# Reading a binder interface on an ankyrin repeat protein

A phenylalanine set in a loop, with an aspartate and a lysine close by, is the most distinctive residue of this site. Beside it lie helices rich in aromatic side chains and loops rich in serine and asparagine. The target is an ankyrin repeat domain-containing protein from the Bacteroidota/Chlorobiota group, possibly a single domain of it, and the binder is a 74-residue helical miniprotein.

Target sequence: MKKIIFTLLILISGFLKAQNTAVFEAARTNDLKTIENFIKEGNDINLLNSSGYSLLILSVYNNNYEVASYLISQKANLDIQDSSGNSALMGACFKGYSSLVELLLIHKASPDLVNYNKANALFFAATFGQVKCVEILLKYKINTHQKDIFGKTALDYALNQENDSIVSLLK

Starting binder: MSEEEKKALEEMAEELRRLIAEVEEAKRTGEKEELYEKGPSIGLKAQVMREIAKDKDPEVKELANALIKLLKEV

In silico complex, binder last:
């Protein structure tokens, strides 16, 4: 009796683990069909991997607009933060994926989330020279006065990177 | 500068050199998927180390700026 129950629990655990591995890979590779089937089967759209990445975070970090758009349409939590406190919006700003930045903000991703250094998405756009992302973030009223753990603002980092366009936008 | 600060700055320089080598190798081999996913965390590390070093250690500052520049090129 106890051995049979234990064996069934191991098999169920292995099946769920294999299914979860496949869906995270689908988010990385823009495999919309696998994502759709996973969600339609009633699985948790906000499932996290061991690094704290959601399906949405992985799709955004890999510039997979179709999977990201589907997950947003299915009410994924847009504000999940990974093991560093970084959100999908922050990662899109880091890479300059301006279409994904706008998609997230139109659907009410919080512009003022901060990571574990108290930096919001504007810090990433400014530090990495993503002018279009700065413009979009300003349109959605991001807090330009946020101070990180060193008391620095996004403007301070734009000045350090000598990006005149971003400095002009944040002055 | 205290001995603790000197050791911390040297450890930061070693970590930054390691991260730079890792990013350069990923760019050279085309194995960028880990870099896409770890880029925000690596960039954050570089930014923090640069701010800790400020004017205390020009090498840490230069290495951090170099890593940030490399990450922009990905």
């Amino acid at each position: 009796m106890k051995k049979i129950i234990f064996t069934l629990l191991i098999l169920i655990s292995g099946f769920l683990k294999a299914q979860n591995t496949a869906v995270f890979e689908a988010a990385r590779t823009n495999d919309l069909k696998t994502i759709e089937n996973f969600i339609k089967e009633g699985n948790d759209i906000n499932l996290l991997n061991s690094s704290g990445y959601s399906l949405l975070i992985l799709s955004v970090y890999n510039n997979n607009y179709e999977v990201a758009s589907y997950l947003i349409s299915q009410k994924a939590n847009l504000d999940i933060q990974d093991s560093s406190g970084n959100s999908a919006l922050m990662g899109a700003c880091f890479k300059g994926y301006s279409s994904l930045v706008e998609l997230l903000l139109i659907h009410k991703a919080s512009p003022d989330l901060v990571n574990y250094n108290k930096a919001n998405a504007l810090f990433f756009a400014a530090t990495f020279g993503q002018v279009k992302c700065v413009e979009i973030l300003l349109k959605y009223k991001i807090n330009t006065h946020q101070k990180d753990i060193f008391g620095k603002t996004a403007l301070d980092y734009a000045l350090n990177q000598e990006n005149d366009s971003i400095v002009s936008l944040l002055k | 500068m205290s001995e603790e600060e000197k050791k911390a700055l040297e450890e930061m320089a070693e970590e930054l050199r390691r991260l730079i080598a890792e990013v350069e190798e990923a760019k050279r081999t085309g194995e960028k998927e880990e870099l896409y996913e770890k880029g925000p965390s690596i960039g954050l590390k570089a930014q923090v180390m640069r701010e800790i070093a400020k004017d205390k250690d020009p090498e840490v500052k230069e290495l951090a700026n170099a890593l940030i520049k490399l990450l922009k090129e990905v």

All structures and binding outcomes here come from computation, not from measurement.

That loop phenylalanine is the target's F150. The binder meets the site with its second and third helices. Mutations are always in the binder, and each variant is compared with the parent, the best design so far.

## 1. P40K/Q47R

In helix 2, P40 rests against target F94 and F124, while Q47 hydrogen-bonds to target T127 and lies on Y157. Does P40K/Q47R give the target a stronger partner?

Prediction: No, a much weaker one. The model cannot place the variant reliably. A long, charged lysine may suit the aromatic patch poorly, but either mutation could be responsible.

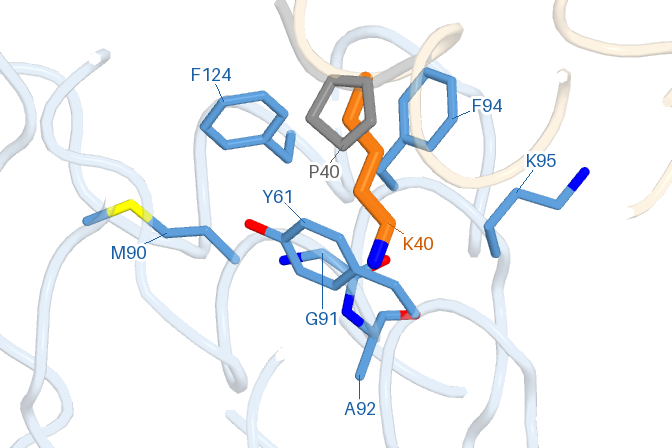
P40K laid onto the parent's pose near target Y61, F94 and F124, with the old side chain gray, the new one orange and target residues blue. Throughout, dashed lines are the polar contacts of just the one model drawn; some don't hold up in repeat predictions, and the text doesn't count them.

## 2. P40S/L44Y/I52Y

Along helix 2, P40 touches target F94 and F124, L44 touches N117, and I52 touches F150. With P40S/L44Y/I52Y, is the complex more or less stable?

Prediction: About equally stable, so the parent stays. S40 keeps the aromatic contacts and hydrogen-bonds to target N86. Y44 adds packing with target A119 and F124 and a hydrogen bond to D148, but Y52 finds no lasting contact, and binder Q47 leaves target Y157. Gains and losses may cancel.

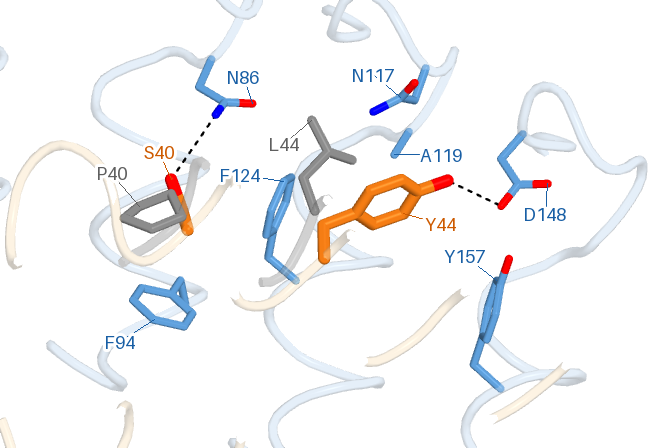
L44Y and P40S beside target N86, F94, N117, F124 and D148.

## 3. E37R/I68L

E37, in helix 2, forms a salt bridge with target R28, packs against Y53 and L58, and makes a backbone hydrogen bond with Y53. I68, in helix 3, touches target F128. Is E37R/I68L a stronger binder, a weaker one, or no change?

Prediction: No change. The pose shifts, with R37 making backbone hydrogen bonds to target Y53, S84 and N86, while L68 only grazes T127 and F128. Binder E33 takes over the salt bridge to target R28, which may explain why the charge reversal is tolerated.

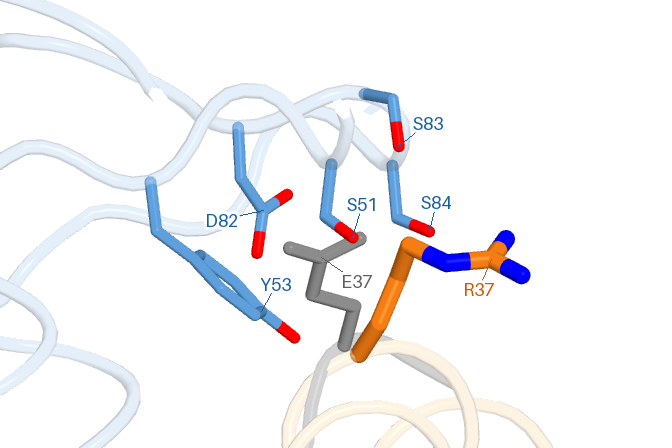
E37R near target Y53, D82, S83 and S84, with the old binder laid onto the new pose.

## 4. E37D/G39P

E37 pairs with target R28, and nearby G39 just brushes target F94. Does E37D/G39P make a stronger partner?

Prediction: No, a weaker one, with no dependable pose. Aspartate has less reach than glutamate, and proline can distort a helix. Either could account for the loss.

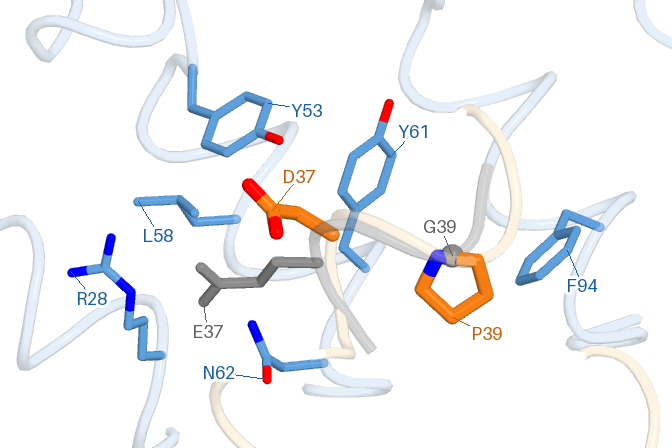
E37D and G39P laid onto the parent's pose near target R28, Y53, L58 and F94.

## 5. P40Q

The compact ring of P40 sits against target F94 and F124. Does P40Q alone make the complex more or less stable?

Prediction: Less stable, and the binder's placement becomes uncertain. Since serine was tolerated here in variant 2, the position probably needs a small side chain more than proline specifically.

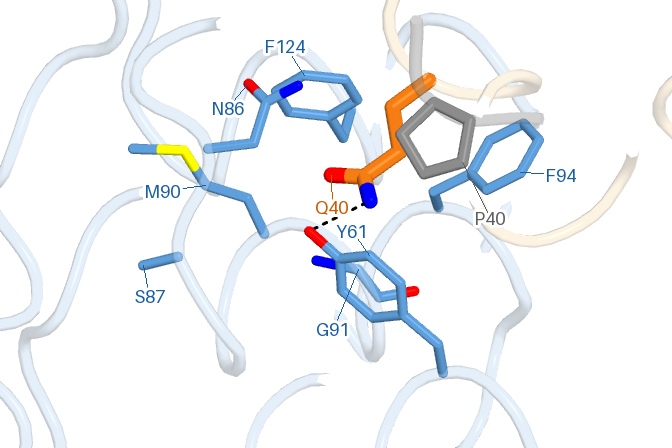
P40Q near target N86, G91, F94 and F124.

## 6. S41R/L71K/K72R

S41, in helix 2, hydrogen-bonds to target S84. In helix 3, L71 packs against target F94 and F128, and K72 touches F128 and hydrogen-bonds to Q161. Where does S41R/L71K/K72R belong: stronger, weaker or unchanged?

Prediction: A much weaker binder, without a convincing pose. Putting lysine's charge against aromatic rings is a plausible cause, though the mutations are not separated.

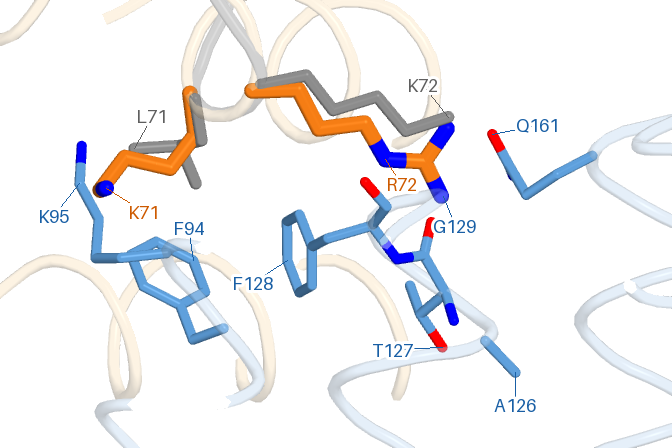
K72R and L71K laid onto the parent's pose near target F94, K95, F128 and Q161.

## 7. I52M

I52 lies against target F150. Does I52M offer a stronger partner than the parent?

Prediction: No, an equivalent one. Methionine keeps the same contact, suggesting that this spot accepts more than one hydrophobic shape.

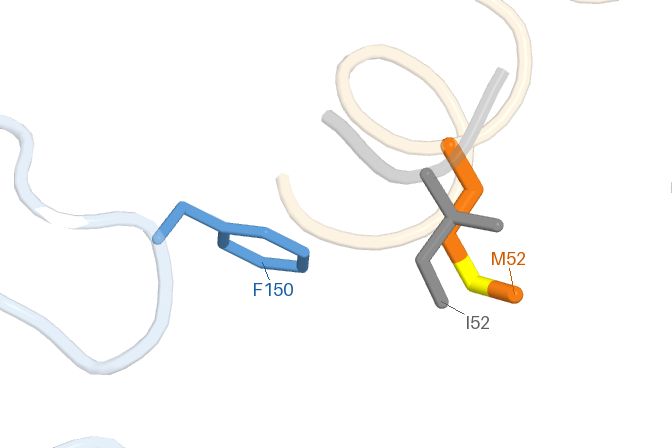
I52M beside target F150.

## 8. L44R

L44 packs against target N117. Would L44R raise or lower the stability of the complex?

Prediction: It stays about equally stable. R44 gives up that packing for a salt bridge with target D148. As with tyrosine in variant 2, reaching this aspartate brings no net gain, perhaps because the charged groups are already well solvated when apart.

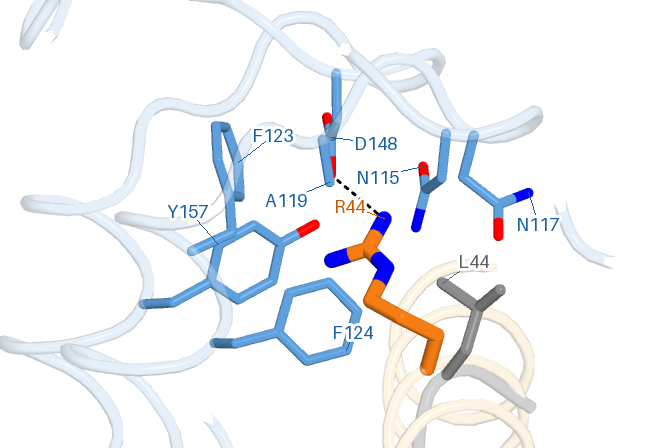
L44R near target N117, F124 and D148.

## 9. E37S

E37 holds the salt bridge to target R28 and touches Y53 and L58. Sort E37S: stronger binder, weaker binder, or no change?

Prediction: A much stronger binder, and the new parent. The pose shifts. S37 packs against target Y53, hydrogen-bonds to S83, and makes backbone hydrogen bonds with Y53, S84 and N86. Binder E33 inherits the salt bridge to target R28, and binder Y36 moves from target K95 to Y61.

Removing the acid probably lets position 37 settle against the loop carrying target D82. Variant 3 also shifted without an overall gain, so serine's own fit may matter too.

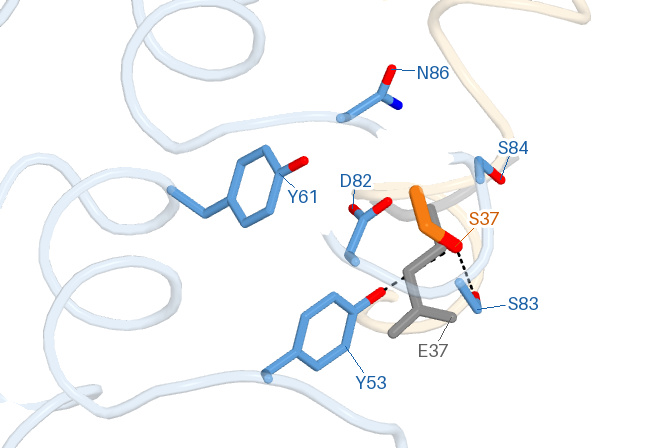
E37S near target Y53, D82, S83, S84 and N86, with the old binder laid onto the new pose.

## 10. S37K

S37 now sits against target Y53 and bonds to the loop at S83, S84 and N86. Does S37K give the target a stronger partner?

Prediction: No, an equivalent one, so serine stays. K37 keeps the Y53 packing and the bonds to that loop. Small size is apparently not essential here, and a positive charge may be comfortable near target D82.

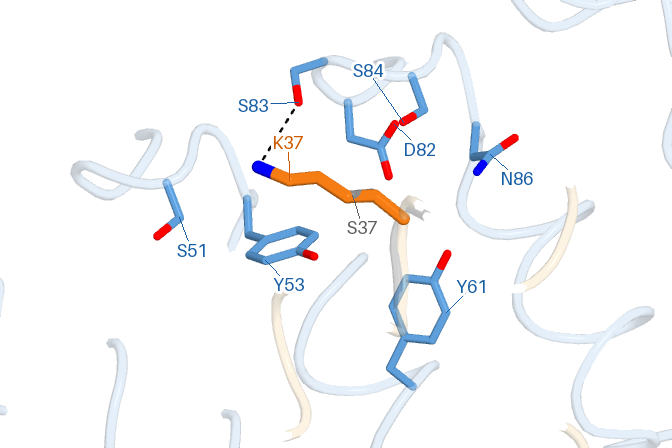
S37K near target Y53, D82, S83, S84 and N86.

## 11. S37I/G39Y/K72D

S37 bonds to the target's serine-rich loop, and G39 lightly touches target F94 and F128. K72 packs against and hydrogen-bonds to target F128, with a backbone bond to K95. Is the complex more or less stable with S37I/G39Y/K72D?

Prediction: Far less stable, with no trustworthy pose. Isoleucine cannot form side-chain hydrogen bonds, tyrosine adds bulk, and aspartate shortens the side chain and reverses its charge. Any of these could contribute.

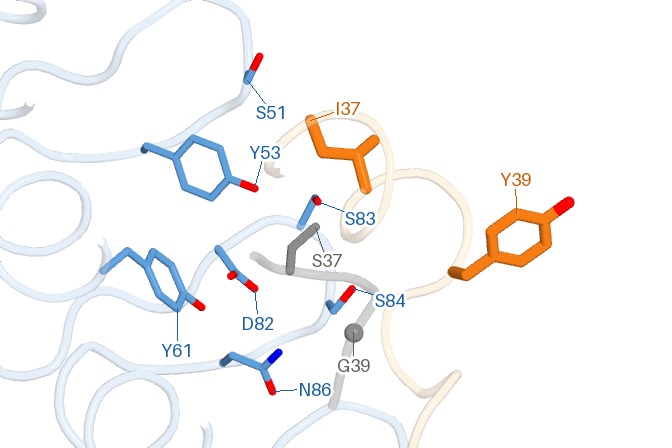
S37I and G39Y laid onto the parent's pose near target Y53, Y61, S83 and S84.

## 12. T29R/S41N/Q47A

T29, in helix 1, has no persistent target contact. S41 hydrogen-bonds to target N117, while Q47 packs against target Y157 and Q161 and bonds to N160. Is T29R/S41N/Q47A stronger, weaker or unchanged?

Prediction: A stronger binder, and all three mutations carry forward. N41 hydrogen-bonds to target N115 and packs against N117. A47 retains the Y157 contact and the backbone bond to N160, while R29 makes no lasting contact. Elsewhere, binder E33 gains target N62, and binder Y36 gains F94 and K95. Asparagine's longer reach may help, but no mutation can be credited alone.

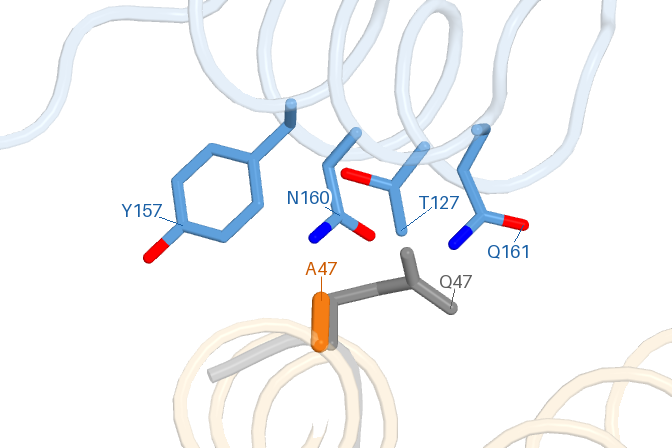
Q47A beside target T127, Y157, N160 and Q161.

## 13. S37E

In this parent, S37 packs against target Y53, hydrogen-bonds to D82 and S84, and has backbone bonds with S84 and N86. Does S37E, which restores the starting residue, make a stronger partner?

Prediction: No, a much weaker one. E37 still touches target Y53 and bonds to S83, but the links to D82, S84 and N86 disappear. Binder E33 also loses target L58 and N62. Repulsion from D82 is a likely cause, since the similarly long lysine was tolerated.

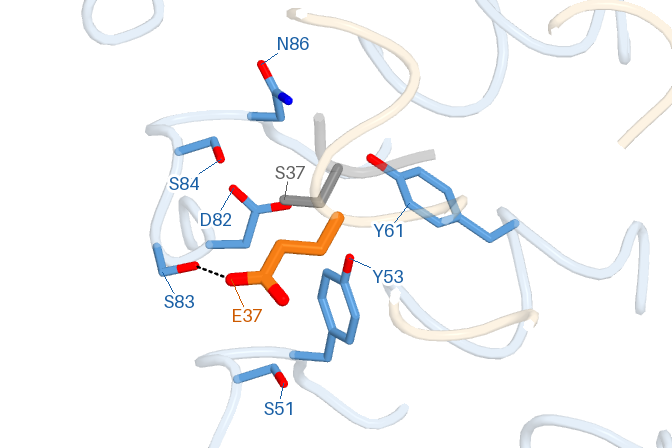
S37E near target Y53, D82, S83, S84 and N86.

## 14. S37D/N41D/A47Q

S37 bonds to target D82 and S84, N41 engages N115 and N117, and A47 touches Y157 and N160. What does S37D/N41D/A47Q do to the stability of the complex?

Prediction: It becomes far less stable. Hydrogen bonds remain plentiful: D37 reaches target Y53, S83 and S84, D41 reaches N115 and N117, and Q47 reaches N160 and Q161. However, D37 sits close to the like-charged target D82. That repulsion may outweigh the bonds, although the other mutations could share the blame.

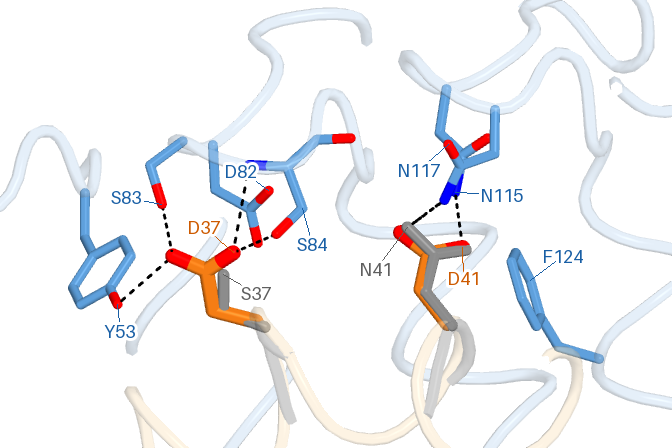
S37D and N41D near target D82, S84, N115 and N117.

## 15. L35F/N41S

L35, in helix 2, only skims target F94. N41 bonds to target N115 and packs against N117. Which bin fits L35F/N41S: stronger, weaker or no change?

Prediction: A much weaker binder. F35 still hardly reaches target F94, and S41 makes only glancing contact with S84 and N117. Binder Y36 loses target F94, and binder E33 loses its bond to N62. The result fits a useful role for N41, without isolating it.

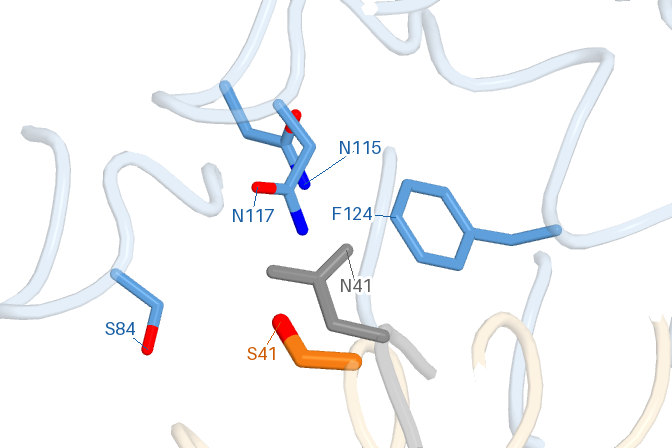
N41S near target S84, N115 and N117.

## 16. L71Q

L71 packs against target F94 and F128. Does L71Q give the target a stronger partner?

Prediction: No, a much weaker one. Q71 touches the same rings, so the contacts alone do not explain the drop. Burying a polar amide against them probably costs hydration without supplying replacement hydrogen bonds.

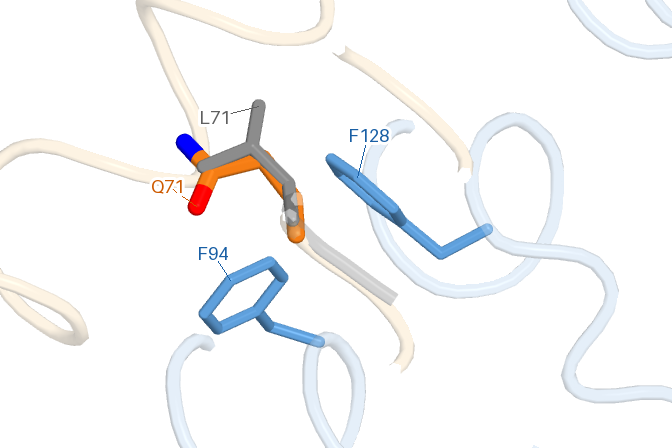
L71Q beside target F94 and F128.

## 17. Y36I/I68F

Y36, in helix 2, packs against target Y61, F94, K95 and Y97, and hydrogen-bonds to Y97. I68 touches target F128 and Q161. Is the complex more or less stable with Y36I/I68F?

Prediction: More stable, and both mutations are kept. I36 leaves target Y97 but adds G91, while F68 extends its packing to T127. Binder R50 now hydrogen-bonds to target N160 and Q161, though binder L71 loses F94. Closer hydrophobic fit is a reasonable explanation, with the credit undivided between the mutations.

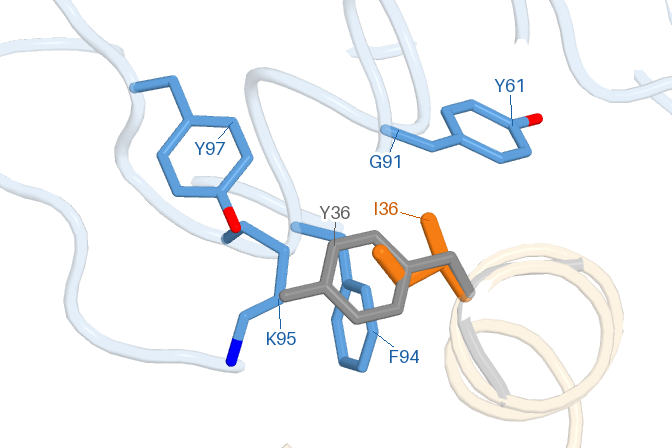
Y36I near target Y61, G91, F94, K95 and Y97.

## What this target wants

Variant 17 is the best design overall, carrying T29R/Y36I/E37S/S41N/Q47A/I68F. It has a confidently modelled interface and is predicted to bind far more strongly than the starting design.

Final binder: MSEEEKKALEEMAEELRRLIAEVEEAKRRGEKEELISKGPNIGLKAAVMREIAKDKDPEVKELANALFKLLKEV

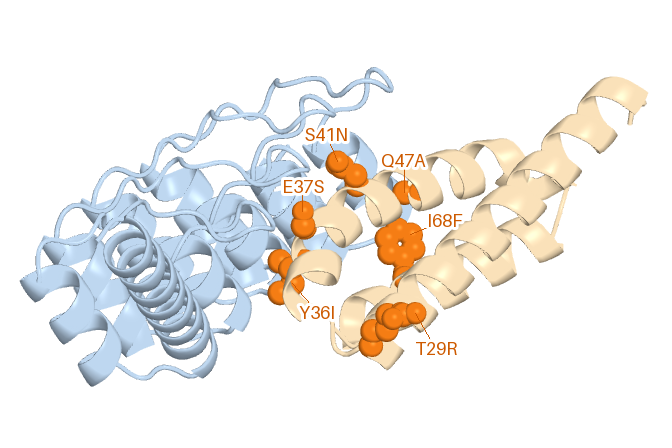
The final complex, with the target pale blue, the binder pale orange and side chains that differ from the start as orange spheres.

The predictions favor hydrophobic packing over the target's aromatic helices. Binder I36 covers target Y61, G91 and F94, a small residue at 40 meets F94 and F124, and F68 and L71 cover F128. Further along, binder L44 lies against target F123, F124, T127 and Y157, A47 against Y157, and V48 against F150 and Y157.

Against the target's loops, they favor polar residues: serine at 37, where lysine also serves, and probably asparagine at 41, facing target N115 and N117. At the edges, binder E33 pairs with target R28, R50 with N160 and Q161, and E51 with K152, though these positions were never mutated. Positions 44 and 52 tolerated changes in the starting pose without benefit.

The predictions disfavor an acid at 37 beside target D82, a long polar side chain at 40, and a polar replacement for L71. Extra hydrogen bonds or salt bridges are not enough by themselves to improve predicted binding.